# Mutating a nanobody against hisH

The target was imidazole glycerol phosphate synthase subunit hisH from Cyanidium caldarium.

Target sequence: MKNIGIINCGMGNLHSVSNAISNIGFNPVIINASKDLVSFACSALVLPGVGSFDLAIDRLEKKNLIEPVKLWIQEDRPFVGICLGLQLLFEGSDEGSKPGLKIFNGYVSQFKHSLVKKVPHMGWNKLYFNRFNTIDNLVPHYFHYDLQPWAYFVHSYYIEPKDCYTFNTTSLTFYGKQKIVSSISYNNILATQFHPEKSGLFGLFILKRFLSSY

Starting nanobody, numbered sequentially rather than by an antibody scheme: EVQLVESGGGLVQAGGSLRLFCAASGFTFSSYAMAWLRQAPGKRREWVALITTGGSTDYADSVKDRFTISRDNAKNTVSLQMNSLKPEDTAIYFCAAEVWYEGNYVYTDYWGQGTQVTVSS

All structures and changes in binding described here were computed predictions, not laboratory measurements.

## Trial 1: L50M and Y101F

With L50M in CDR2 and Y101F in CDR3, predicted affinity stayed as poor as that of the starting design, which served as the first reference. The mutations exchanged a branched side chain for a flexible one and removed a hydroxyl from an aromatic ring. Neither design could be placed reliably on hisH, so there were no trustworthy contacts to compare, and the pair was set aside.

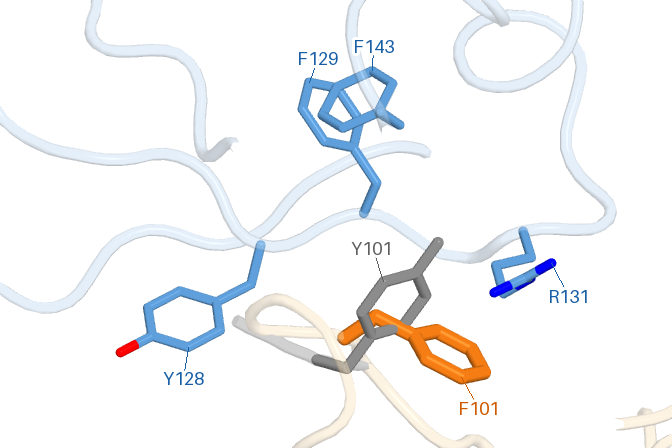
Binder mutation Y101F, with the old side chain in gray, the new one in orange, and target residues Y128, F129, R131 and F143 in blue. Dashes in these pictures mark polar contacts in a single prediction; a bond that most other predictions lack is treated as absent in the text.

## Trial 2: T52N and Y101F

The model indicated that T52N with Y101F left the interface as weak as before. Asparagine offered CDR2 an amide in place of threonine's hydroxyl and methyl groups, but the binding arrangement remained uncertain. The starting design was still the reference.

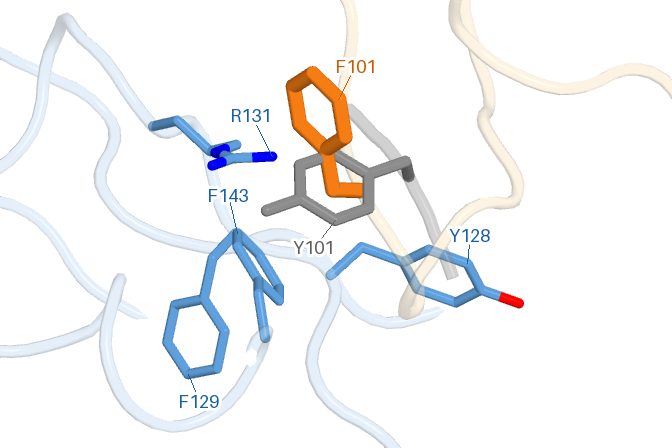
Binder mutation Y101F with target residues Y128, F129, R131 and F143.

## Trial 3: S31D, L50M and Y101F

The variant carrying S31D, L50M and Y101F was predicted to bind as poorly as the reference. Adding a negative charge in CDR1 to the mutations of trial 1 produced no dependable placement, and the variant was dropped.

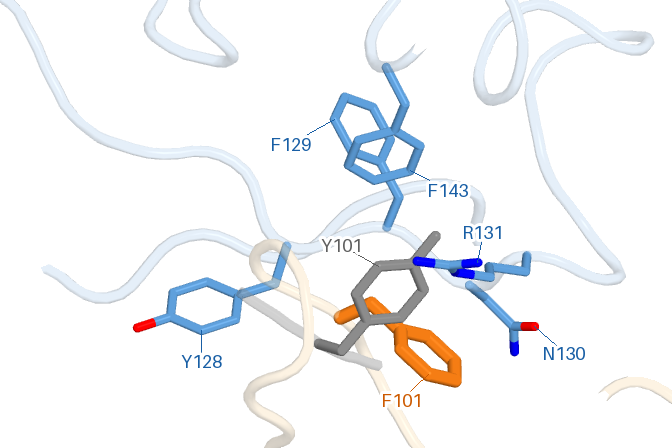
Binder mutation Y101F beside target residues Y128, F129, N130, R131 and F143.

## Trial 4: T52N and E102T

For T52N with E102T, computed affinity was flat. E102T replaced a long acidic side chain in CDR3 with a short neutral one, yet the nanobody still had no well-defined position on the target. The reference did not change.

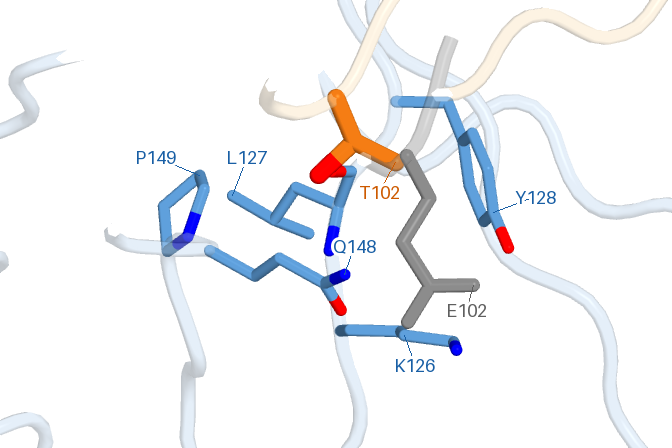
Binder mutation E102T with target residues K126, L127, Y128, Q148 and P149.

## Trial 5: S31D, A33F, N104K, Y105E and D109E

According to the model, S31D, A33F, N104K, Y105E and D109E together left the interface equally poor. They gave CDR1 an acid and an aromatic ring and redistributed charge in CDR3. No credible contacts emerged to interpret, and the set was not kept.

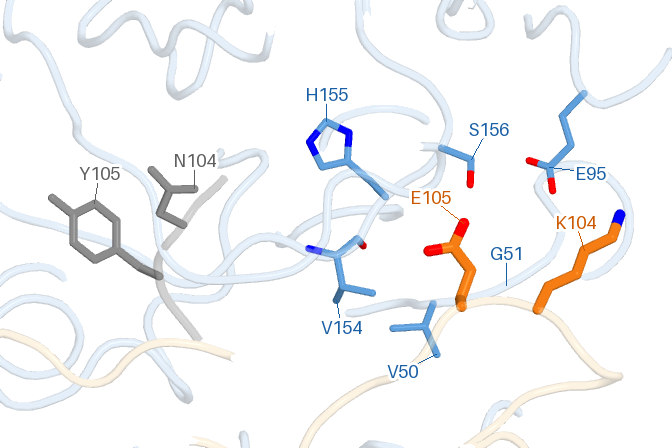
Binder mutations Y105E and N104K, with the old binder overlaid on the new pose, near target residues V50, G51, E95, V154, H155 and S156.

## Trial 6: A33F, L50M, T52N, Y101F and E102T

The variant combining A33F, L50M, T52N, Y101F and E102T was predicted to bind more tightly than the reference, and it became the new reference.

Each mutation had already appeared in an unproductive combination, which suggested that some helped only in one another's company. Together they made the loops more hydrophobic and removed a negative charge. The placement was still uncertain, so contacts could not explain the gain, and no single mutation could take the credit.

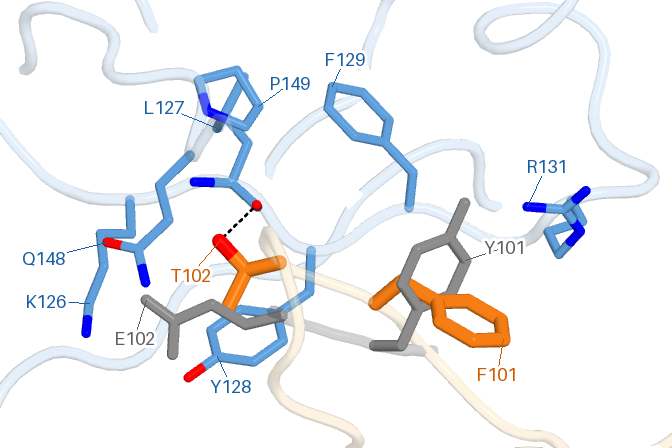
Binder mutations Y101F and E102T with target residues K126, L127, Y128, F129, R131, Q148 and P149.

## Trial 7: Y32H, S56E and V106F

With Y32H, S56E and V106F, predicted affinity went up, and all three were carried forward.

The nanobody now had a position definite enough to interpret. In CDR2, E56 lay against target F132, plausibly because glutamate's methylene groups can rest on an aromatic ring while its charge stays in water. H32 in CDR1 and F106 in CDR3 made no consistent contact with hisH. They might have shaped the loops, but their effects could not be separated from that of E56.

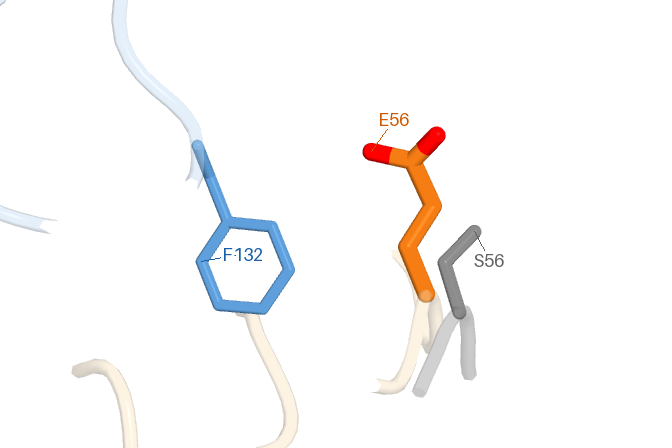
Binder mutation S56E beside target residue F132.

## Trial 8: F33T and M50D

In the model, F33T with M50D left the strength of the interface about the same, and the reference was retained.

Binder F33 had touched target N130 and F132, and binder M50 had touched target R131 and F132. The smaller, more polar T33 and D50 reached only F132. Elsewhere, binder T28 gained a hydrogen bond to target Y165, binder S31 settled against that same tyrosine, and binder D58 met target R131. These additions may have offset the lost packing.

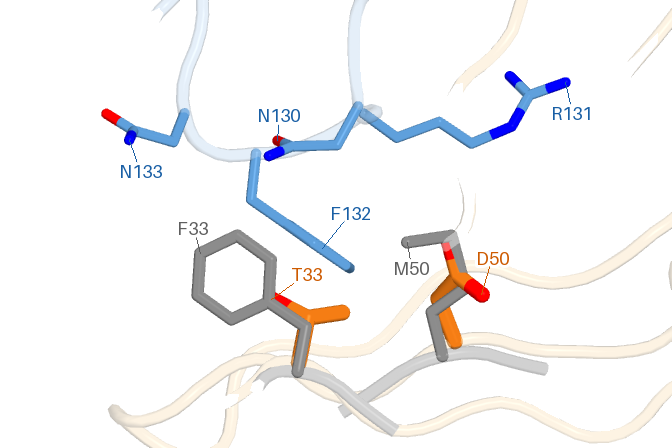
Binder mutations M50D and F33T with target residues N130, R131, F132 and N133.

## Trial 9: E56Y, N104D and Y105E

The variant with E56Y, N104D and Y105E was expected to bind about as tightly as the reference and was not adopted.

In CDR3, Y105E traded packing against target Q148 for a salt bridge with target K126, while N104D gave up a faint contact with target Y145. In CDR2, Y56 only grazed target F132, so an aromatic side chain did not guarantee closer packing against an aromatic partner. The changes might have cancelled, or each might have mattered little.

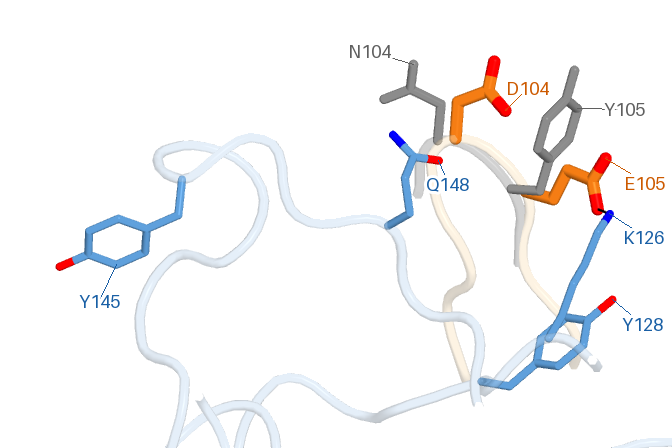
Binder mutations Y105E and N104D with target residues K126, Y128, Y145 and Q148.

## Trial 10: S31D, A97V, N104S and Y105E

After S31D, A97V, N104S and Y105E, computed affinity rose, and this variant became the reference.

Binder S31 had lacked a regular partner, whereas D31 rested against target Y165. Y105E again exchanged target Q148 for the salt bridge with K126. Binder position 104 shifted its glancing contact from target Y145 to D146, position 97 stayed off the interface, and binder D58 gained packing against target R131.

Because the same salt bridge had formed in trial 9 without a net gain, it could not simply be credited here. The added CDR1 contact or the retention of E56 might have made the difference.

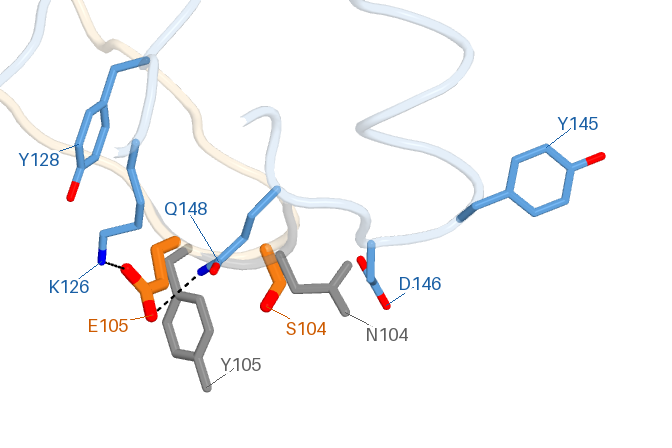
Binder mutations Y105E and N104S with target residues K126, Y128, Y145, D146 and Q148.

## Trial 11: F33S and T102L

The model indicated that F33S with T102L weakened the interface, and both were discarded.

Binder F33 had covered target N130 and F132, but the small serine only brushed F132. Binder T102 had packed against target Y128 and hydrogen-bonded to the backbone of L127. Leucine spread across target K126, Y128, Q148 and P149 but had no hydroxyl to make that bond.

Binder M50 and D58 also lost their packing against target R131, binder G103 lost a backbone hydrogen bond with target L147, and binder D31 came near the like charge of target D163. New contacts from binder W100 to target T170 and from binder Y107 to target L172 apparently did not compensate. Either mutation, or both, could have caused the decline.

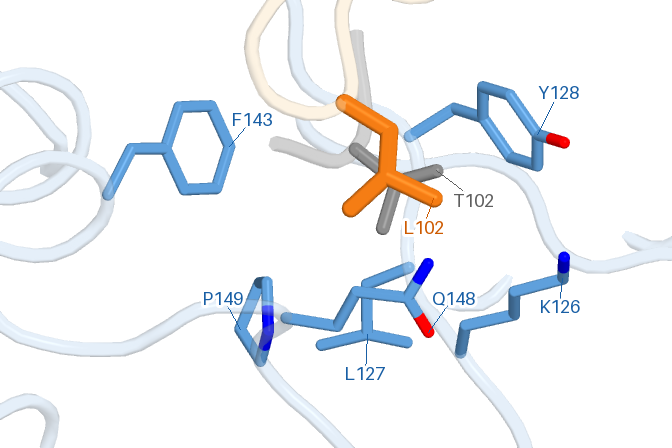
Binder mutation T102L among target residues K126, L127, Y128, F143, Q148 and P149.

## Trial 12: V97T and S104D

The complex containing V97T and S104D was predicted to be tighter than that of the reference, and both CDR3 mutations were kept.

Neither new residue held a lasting contact with hisH. Position 97 remained off the interface, and position 104 lost its light touch on target D146. Binder V99 gained a hydrogen bond from its backbone to target N130, while binder D58 lost packing against target R131 and binder G103 lost its backbone bond with target L147. These contacts did not clearly explain the gain, which may have come from a change in loop shape.

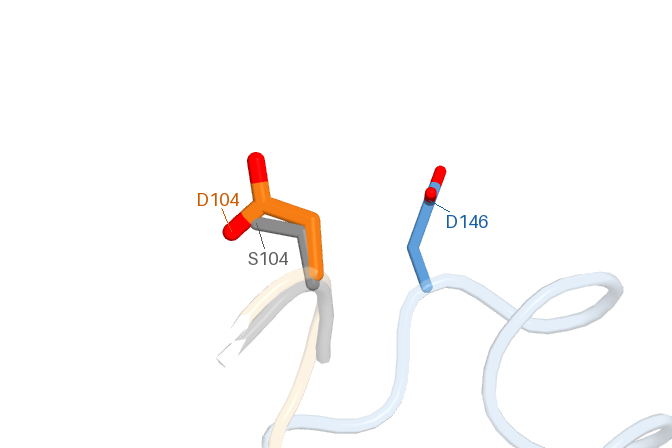
Binder mutation S104D with target residue D146.

## Trial 13: N52F

With N52F alone, predicted affinity fell sharply, and N52 was retained.

Both asparagine and phenylalanine at this CDR2 position touched target F132, but the neighbors fared differently. Binder F33 lost its contact with F132, and binder M50 lost both R131 and F132. The bulky ring probably crowded them away from a surface that the smaller asparagine had let them share. In CDR3, T102 gained contact with target Q148, and G103 and D104 formed backbone hydrogen bonds with target Y145, without rescuing the design.

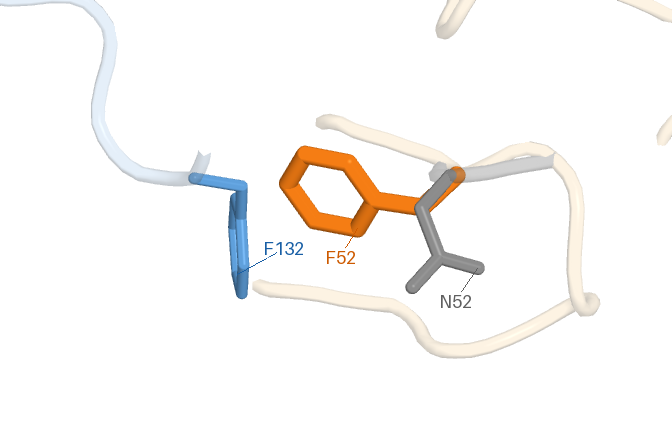
Binder mutation N52F beside target residue F132, with the old binder overlaid on the new pose.

## Trial 14: E105D

In the model, E105D left the interface about as strong as before, and the reference kept E105.

Binder E105 had formed a salt bridge with target K126. Aspartate carried the same charge but made no persistent contact, presumably because it was a methylene group shorter. The lack of a clear penalty suggested that this bridge contributed little, as is common for ion pairs exposed to water.

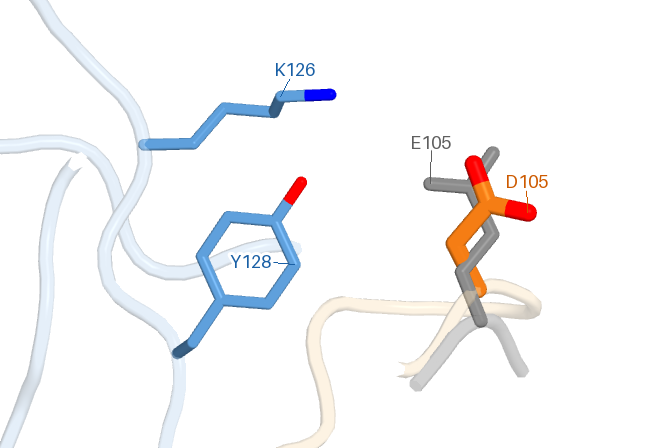
Binder mutation E105D with target residues K126 and Y128.

## The final design

The best design was that of trial 12. It carried S31D, Y32H, A33F, L50M, T52N, S56E, A97T, Y101F, E102T, N104D, Y105E and V106F. It was predicted to bind far better than the start, although confidence in its interface was only moderate.

Final sequence: EVQLVESGGGLVQAGGSLRLFCAASGFTFSDHFMAWLRQAPGKRREWVAMINTGGETDYADSVKDRFTISRDNAKNTVSLQMNSLKPEDTAIYFCATEVWFTGDEFYTDYWGQGTQVTVSS

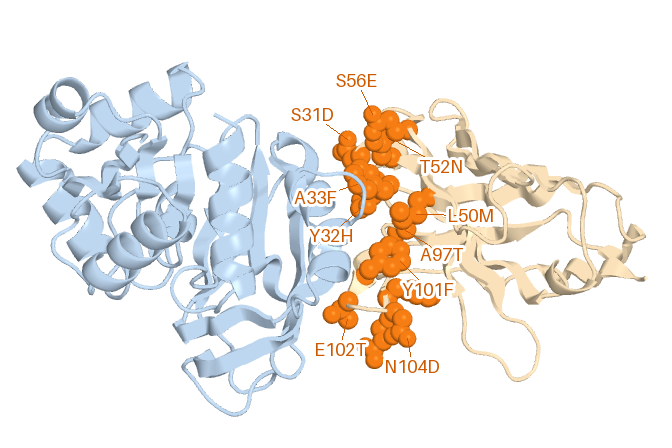
The whole final complex, with hisH in pale blue, the nanobody in pale orange, and side chains that differ from the start as orange spheres.

## What hisH wanted from a binder

The predictions favored a CDR3 lying along the target strand from K126 to N130, combining aromatic packing with backbone hydrogen bonds. Binder W100 spanned target Y128 to N130 and T169 to L172, and binder Y107 met target Y128, L172 and F174. The backbones of binder V99, F101 and G103 bonded to target N130, F129 and Y142, respectively. At binder position 102, a small hydroxyl-bearing side chain suited the backbone of target L127. W100 and Y107 were never mutated, so their importance was inferred from contacts alone.

Around target R131 and F132, the predictions favored side chains that fitted together: aromatic F33, flexible M50, compact N52 and the long E56, with framework W47 against R131. Smaller polar residues at 33 and 50 were tolerated when other contacts appeared.

Acidic binder residues completed the interface. D31 rested on target Y165, and D58, E105 and D109 paired with target R131, K126 and K179, respectively, although the K126 bridge appeared dispensable. The predictions argued against pairing a serine at 33 with a leucine at 102, and most clearly against a bulky ring at 52, where a compact side chain left room for its neighbors to reach target F132.